Substitutions in an antibody Fv against a molybdopterin synthase sulfur carrier subunit

The target is the molybdopterin synthase sulfur carrier subunit from Actinomycetes.

Target sequence: MKTVQTTETAVVTLTVRYFAAAKAAAGTAEEQLEVPAGATIDEALAAARSRHDTEFARVLERCSFLLDEVAVRDKSQVVHEGATLDVLPPFAGG

Starting Fv, numbered sequentially along each chain (H: marks heavy, L: light, and target residues have no prefix): VH: QVQLQQSDAELVKPGASVKISCKASGYTLTDYWIHWAKQKPEQGLEWIGYIDSLNGEAKYNEKFKGKATLTADKSSSTAYMQLNSLTSEDSAVYFCKREDSEHWGQGTTLTVSS VL: DIQMTQSPASLSVSVGETVTITCRASENIYRGLAWYQQKQGKSPQLLVYAASRLADGVPSRFSGSGSGTQYSLKINSLQSEDFGSYYCQHEYDAPYTFGGGTRLEIK

Folding the sequences together gives this model.
């Protein structure tokens, strides 16, 4: 029996899809991300930032997001396996 | 209060150039990209391009490459569009807008007439 | 370039009617679509973003829907202030093209 570590960190995989300025900055229409199980949208966005340059990070700061086609109001929401996170231009209603 | 104030209407001769300004107030210009659009009554709206107001990089609709040049001046909080080698096809109303689409300039009417 | 085909080009209707305006994209735009209202002599104003999200302050009688290449703007119980022109625009990939517009006129 192996007990080299007492906790295993499972991962979940999500698809991030980029639009407009985010697509230009990312250099791709979409990508797969692996994050620890229990990761939040904020943590998934941090993982996306770490794979890209400073320009992408600046663009991402002002984007709007959908998780599985539902507007993200709270980035502390946990991402689930197979989720799709859409990264949209900053559309503001005020 | 966020506002994009565009320069006044222009009446110019063919072959001239014009520079339309879009002055931002009520927010920091470098926080958002500025897009530009052209509107002719019979042709509707056309996207010209955007300027990243922080780093000065612009992206253009291929149709407007060589016709339009987008710049931004951080110190005056103003974005600019220069239109070159004007013809009657360039007569239109031109708008700037913030990339979130919530704020548009009031429009600048350009008339190119012999 | 992604083309946006908007219909109808014009529509004459009465206050209280329900109106549907459509936009077809030449390829999938993944709900990266905005709707604008423009009054005569004014700049466009955002109504809907991300295909179905109302911009702040927009009355609930407006709704957007669609996915893939097919999108619609619906105005329930039309009010007198709703007359004007309407445009869609995709913001998926440059150039961010507009639909040809729909002029909504009082009957």
């Amino acid at each position: 029996m192996k007990t080299v570590q007492t906790t295993e960190t499972a991962v979940v995989t999500l698809t991030v899809r980029y639009f407009a300025a985010a697509k230009a900055a990312a250099g791709t229409a979409e990508e797969q991300l692996e994050v620890p199980a229990g990761a939040t949208i904020d943590e998934a966005l941090a993982a996306a930032r770490s794979r890209h340059d400073t320009e992408f990070a600046r663009v991402l700061e002002r984007c709007s997001f959908l998780l599985d086609e539902v507007a993200v109001r709270d980035k502390s929401q946990v991402v689930h396996e197979g989720a799709t996170l859409d990264v949209l231009p900053p559309f503001a209603g005020g | 209060q966020v506002q994009l104030q565009q320069s006044d209407a222009e009446l110019v001769k063919p072959g001239a150039s014009v520079k339309i300004s879009c002055k931002a107030s009520g927010y920091t210009l470098t926080d958002y990209w500025i897009h530009w659009a052209k509107q002719k009554p019979e042709q509707g709206l056309e996207w010209i391009g955007y300027i990243d107001s922080l780093n000065g990089e612009a992206k253009y609709n291929e149709k407007f490459k060589g016709k339009a040049t987008l710049t931004a001046d951080k110190s005056s909080s103003t974005a600019y569009m220069q239109l070159n080698s004007l013809t009657s096809e360039d007569s239109a109303v031109y708008f700037c807008k913030r990339e979130d689409s919530e704020h548009w300039g009031q429009g600048t009417t350009l008339t190119v007439s012999s | 370039d992604i083309q946006m085909t908007q219909s109808p080009a014009s529509l004459s209707v009465s206050v209280g009617e329900t109106v549907t305006i459509t936009c077809r994209a030449s390829e999938n735009i993944y709900r990266g679509l905005a709707w604008y209202q423009q009054k005569q002599g004014k700049s466009p104003q955002l109504l809907v973003y991300a295909a179905s999200r109302l911009a702040d302050g927009v009355p609930s009688r407006f709704s957007g829907s669609g996915s893939g290449t097919q999108y619609s703007l619906k105005i329930n119980s039309l009010q007198s202030e709703d007359f004007g022109s309407y445009y869609c625009q995709h913001e998926y990939d440059a150039p961010y093209t507009f639909g040809g517009g729909t002029r909504l006129e009082i009957k």

All structures and outcomes described here are computed predictions, and none has been verified by measurement.

Under H:D52E, L:G32P and L:E91M, the predicted interface becomes much weaker. In the starting design, H:D52 in CDR-H2 forms a salt bridge with target R58, L:G32 in CDR-L1 grazes F19, and L:E91 in CDR-L3 lies against target F91 while making a backbone hydrogen bond with A20. The variant cannot be placed reliably on the target. Proline may distort CDR-L1, but the three effects cannot be separated. The starting design remains the current lead.

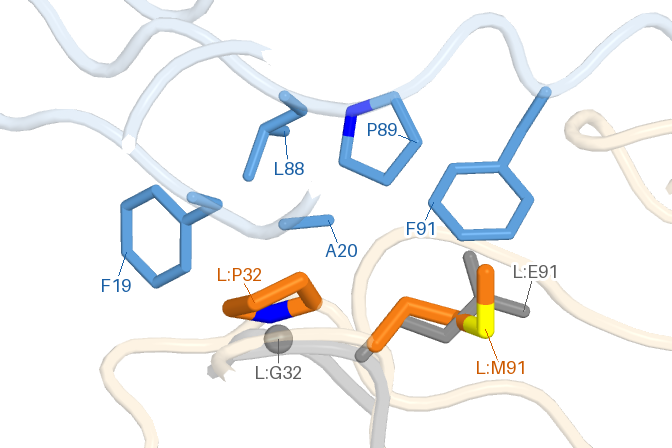
L:E91M and L:G32P, laid onto the earlier design's pose, are shown with target F19, A20, L88, P89 and F91 (old side chains gray, new ones orange, target residues blue). Each close-up shows one of several predicted models, with close polar atoms joined by dashes; some don't hold up in repeat predictions, and the text doesn't count them.

When L:E91F is made alone, the expected outcome for binding is a decline. An aromatic ring might seem a better neighbor for target F91 than glutamate, yet in this background the model settles on no dependable binding position. There are no new contacts to explain the result, and the substitution is set aside.

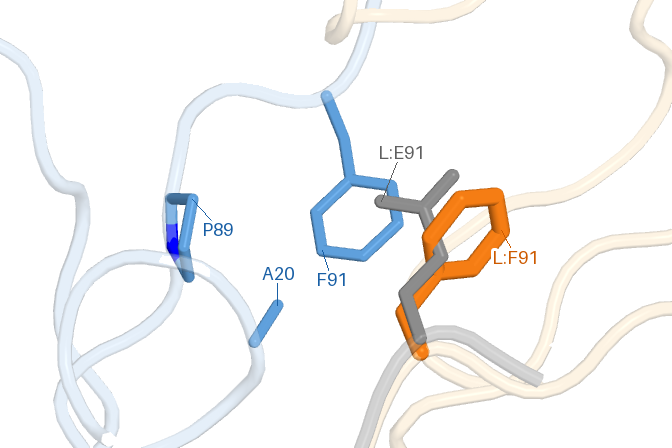
L:E91F is shown with target A20, P89 and F91.

With H:L54Y, H:E57N and L:R53F, the binder is predicted to hold the target far more firmly. In CDR-H2, H:Y54 rests against R58 as the leucine did, offering a ring that can pair with arginine's flat, charged end. Position H:57 has no lasting contact before or after. In CDR-L2, L:R53 touched A71 and hydrogen-bonded to the backbone of E69, whereas L:F53 gives up that bond and covers both L66 and A71. Burying this nonpolar patch plausibly helps, although the gain belongs to the group. All three substitutions enter the current lead.

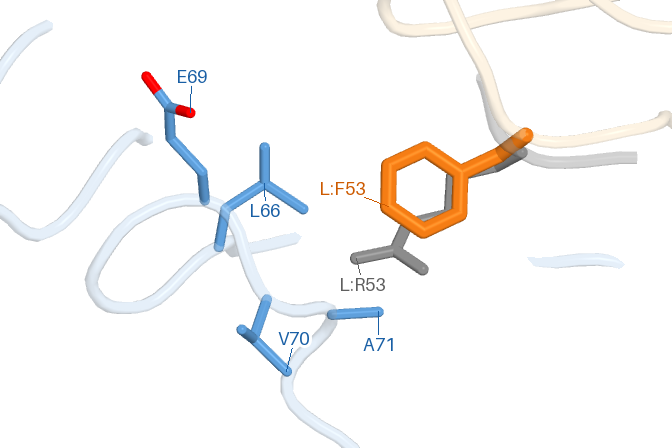
L:R53F is shown with target L66, E69, V70 and A71.

If L:F53A is introduced, the predicted verdict for binding is impairment. Alanine keeps neither of the ring's contacts with L66 and A71. Nearby L:A50 now meets L66, but a methyl group is apparently a poor replacement. The result suggests that this patch needs a large side chain to reach it, and L:F53 stays.

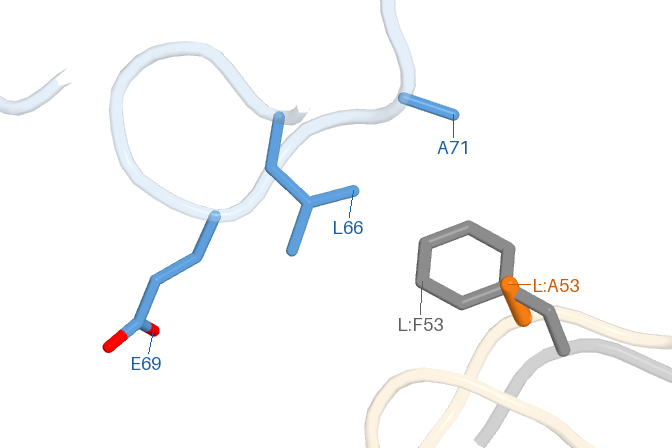
L:F53A is shown with target L66, E69 and A71.

The variant carrying H:N55D, L:Y30H and L:G32L is likely a far poorer binder than the current lead. H:N55 sits at the fringe of target E55 and R58, L:Y30 leans on R17 and F19, and L:G32 only brushes F19. No reliable arrangement of the complex emerges after the change. Aspartate could repel E55, histidine offers less nonpolar surface, and leucine may not fit where glycine did. Both variants that replace L:G32 fare badly, though each contains other substitutions. The lead is unchanged.

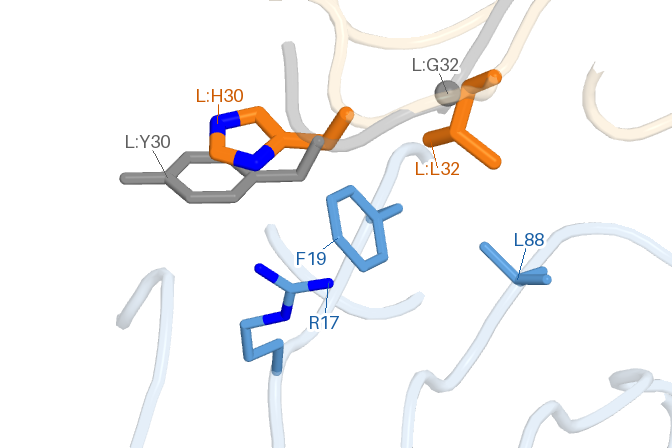
L:Y30H and L:G32L are shown with target R17, F19 and L88.

For H:S101F, predicted binding moves upward. The serine in CDR-H3 makes no persistent contact, while phenylalanine reaches P89 in the target's C-terminal loop. Aromatic faces stack well against proline rings, so the gain probably comes from putting an idle position to use. H:F101 is carried forward.

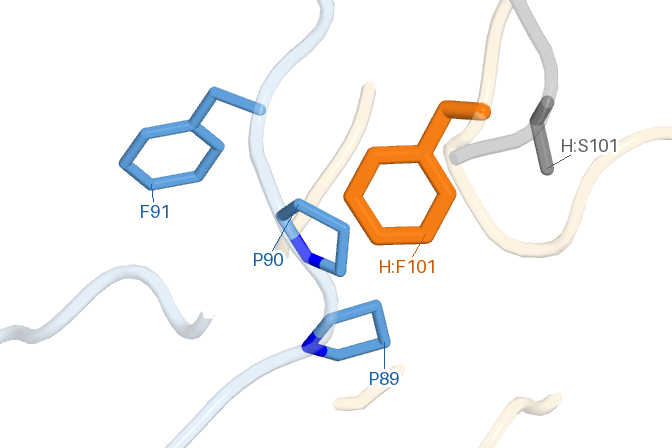
H:S101F is shown with target P89, P90 and F91.

Under H:T30L, H:Y50V and L:E91S, the modelled interface becomes neither appreciably stronger nor weaker. Position H:30 skims R58 with either residue, and H:V50 loses only the tyrosine's marginal touch on A24. L:S91 keeps the hydrogen bond to A20, which uses backbone atoms and needs no particular side chain. The glutamate, which in this lead no longer lies against target F91, seems to contribute little. None of these substitutions is kept.

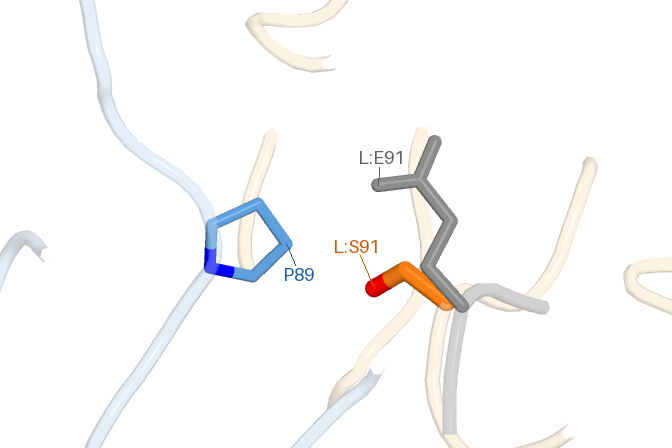
L:E91S is shown with target P89.

With H:Y50F, H:F101Q and L:Y96V made together, the expected outcome is a steep decline. The lead uses H:F101 against P89 and L:Y96, in CDR-L3, against A20, while H:Y50 only grazes A24. The variant has no trustworthy placement on the target. Removing two contacting rings is a likelier cause than removing the hydroxyl at H:50, but this is an inference, and the lead stands.

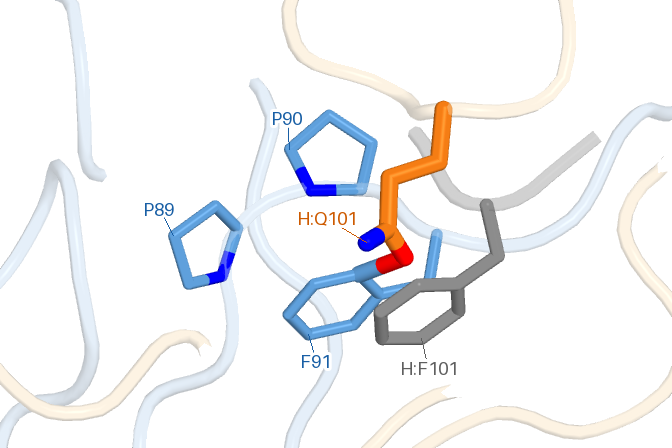
H:F101Q is shown with target P89, P90 and F91.

With L:E91F, now made in the current lead, the binder is predicted to grip the target much more tightly. The backbone bond to A20 persists, and the new ring lies against F19 and P89, a nonpolar surface that glutamate left unused. H:E102 loses its contact with A92, evidently at a tolerable cost.

The same substitution was unfavorable in the starting design, which lacked H:Y54, H:N57, H:F101 and L:F53. These residues may steady a binding position in which the ring fits, though the contacts do not establish how. A substitution's value can therefore depend on its background. L:F91 joins the lead.

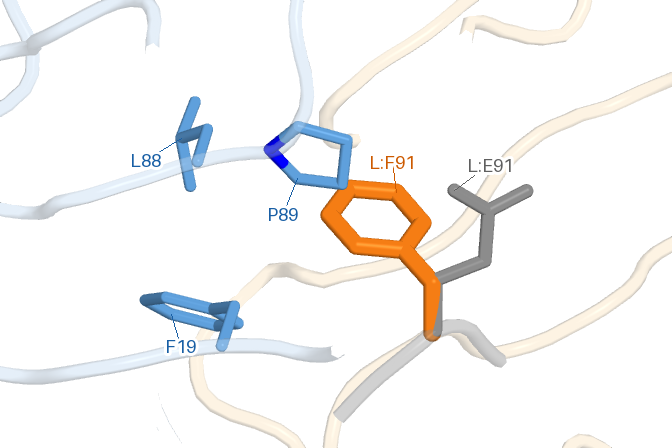
L:E91F is shown with target F19, L88 and P89.

If H:Y32Q, H:D52W and L:F91Q are introduced, the computed verdict is severe impairment. In CDR-H1, H:Y32 lay against R62 and P90, whereas glutamine only just reaches R62. H:W52 spreads over E55, R58 and V59, and H:W33 also picks up V59, but the salt bridge from H:D52 to R58 is gone. L:Q91 retains the backbone bond while losing F19 and P89. The added contacts apparently cannot repay these combined losses, and the variant is dropped.

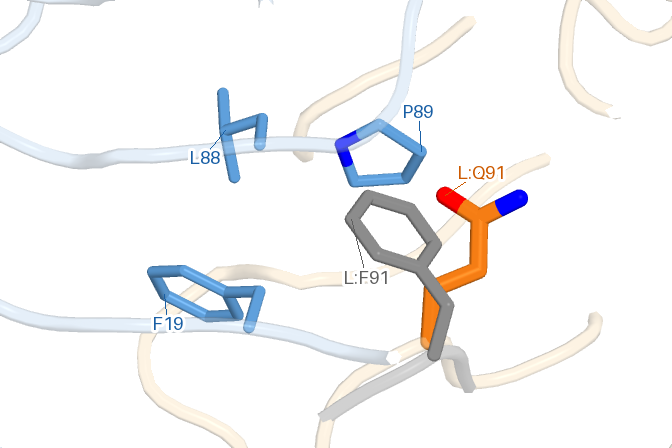
L:F91Q is shown with target F19, L88 and P89.

L:F53Y likely gives a binder on par with the current lead. The phenylalanine at this stage touches only L66. Tyrosine keeps that contact, adds A71, and hydrogen-bonds to the backbone of E69 and A71. Such bonds replace others made with water, which may explain why they bring no clear gain. L:F53 is retained.

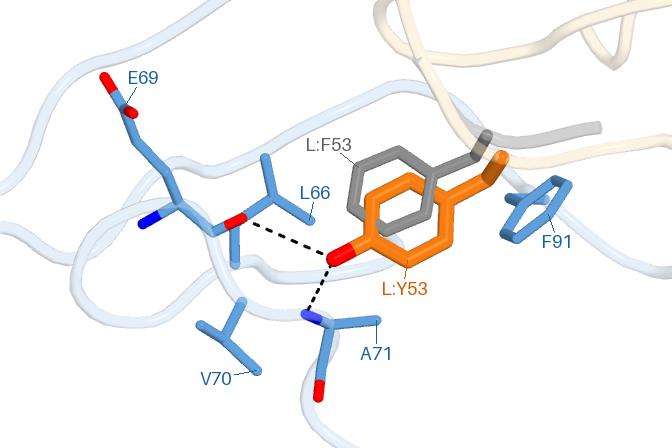
L:F53Y is shown with target L66, E69, V70, A71 and F91.

For L:Y92H, the direction of predicted binding is downward. This CDR-L3 tyrosine rests on F19 and K23 and forms a backbone hydrogen bond with A20. Histidine preserves only the bond. Its smaller, more polar ring seems unable to cover the phenylalanine and the lysine's hydrocarbon stem, so the lead keeps L:Y92.

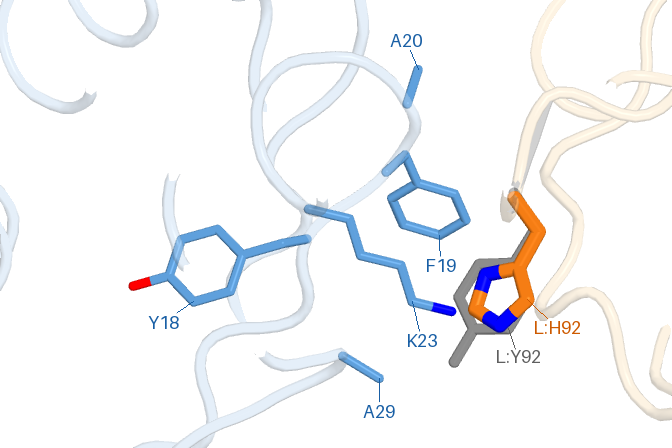
L:Y92H is shown with target Y18, F19, A20, K23 and A29.

Under L:Y30F, the interface is expected to stay about as strong as before. Phenylalanine meets R17 and F19 just as tyrosine does, suggesting that the ring does the work and the hydroxyl is dispensable. The lead continues with L:Y30.

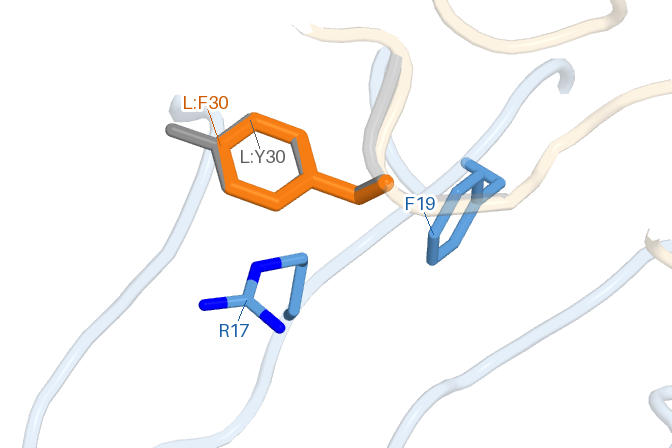
L:Y30F is shown with target R17 and F19.

When L:F91R is made, the predicted outcome is a large decline. A ring nestled against F19 and P89 gives way to a long, charged side chain, and the model no longer finds a convincing complex. Burying a charge among nonpolar residues is probably costly. Glutamate was accommodated here in earlier leads, so arginine's length or positive sign may also matter. L:F91 stays.

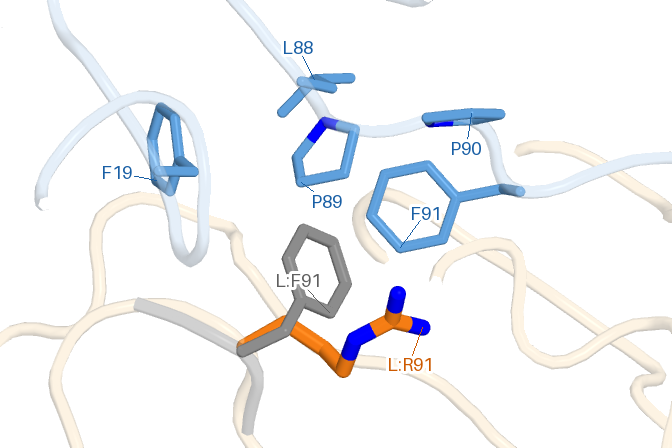
L:F91R is shown with target F19, L88, P89, P90 and F91.

With H:D31Y, H:W33M and L:F91L, the binder is modelled as holding the target less firmly. In CDR-H1, H:Y31 makes fuller contact with R62 than aspartate did, and H:M33 touches A21 as tryptophan did. L:L91 keeps the bond to A20 but meets target F91 instead of F19 and P89, while H:D100 loses P90. Leucine may be an incomplete substitute for the ring, although the other substitutions could share the blame. The variant is not adopted.

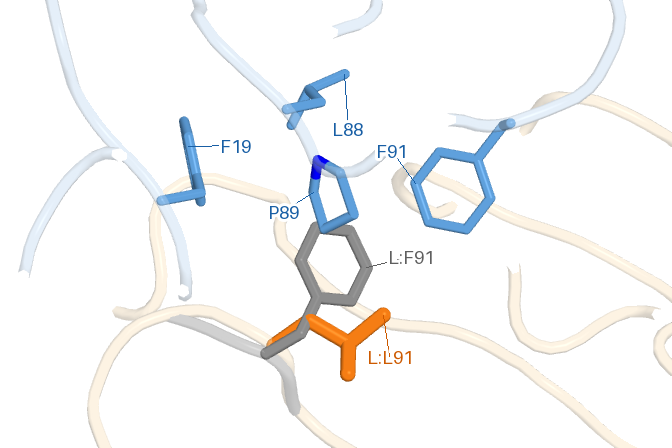
L:F91L is shown with target F19, L88, P89 and F91.

If H:F101Y is introduced, the expected verdict is essentially no change. Tyrosine maintains the contact with P89 and also reaches target F91. Either ring seems to supply the useful contact with proline, and H:F101 is kept.

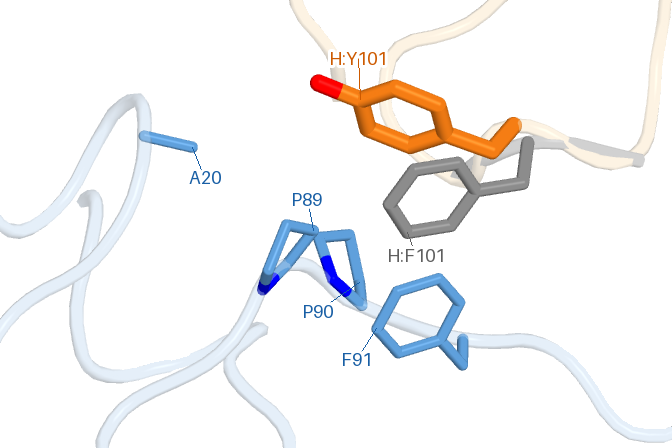
H:F101Y is shown with target A20, P89, P90 and F91.

The best design overall carries H:L54Y, H:E57N, H:S101F, L:R53F and L:E91F. Its interface is modelled with confidence, and it is predicted to bind far better than the starting Fv.

Final sequence: VH: QVQLQQSDAELVKPGASVKISCKASGYTLTDYWIHWAKQKPEQGLEWIGYIDSYNGNAKYNEKFKGKATLTADKSSSTAYMQLNSLTSEDSAVYFCKREDFEHWGQGTTLTVSS VL: DIQMTQSPASLSVSVGETVTITCRASENIYRGLAWYQQKQGKSPQLLVYAASFLADGVPSRFSGSGSGTQYSLKINSLQSEDFGSYYCQHFYDAPYTFGGGTRLEIK

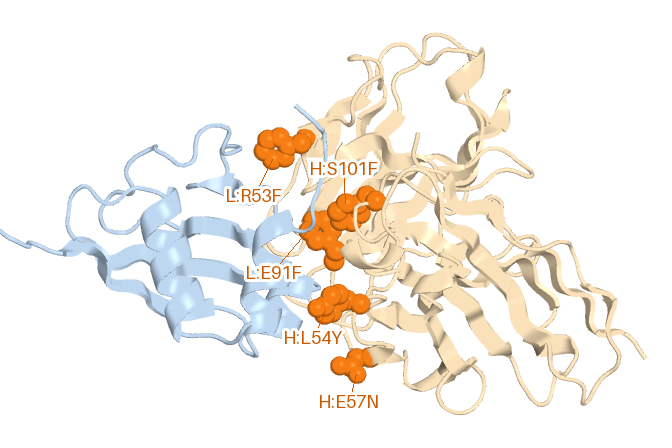
The final complex is shown with the target in pale blue, the binder in pale orange and the side chains that differ from the start as orange spheres.

For this target, the predictions favor aromatic rings over the nonpolar surface formed by F19, P89 and L66. Phenylalanine suits L:91 once the other substitutions are present, tyrosine is preferred to histidine at L:92, and either phenylalanine or tyrosine serves at L:30, L:53 and H:101. Backbone hydrogen bonds from L:91 and L:92 hold target A20. Further rings complete the modelled interface, with H:Y32 at R62 and P90, H:W33 at A21, H:Y54 at R58, L:Y49 at target F91 and L:Y96 at A20.

The favored design also retains salt bridges from H:D52 to R58, H:E99 to R62, L:R31 to E69 and L:D93 to K23, although none is tested alone. The predictions argue against shrinking the contacting rings, placing arginine at L:91 and, less certainly, replacing L:G32. Extra hydroxyl groups at L:53 and H:101 add contacts but no clear predicted affinity.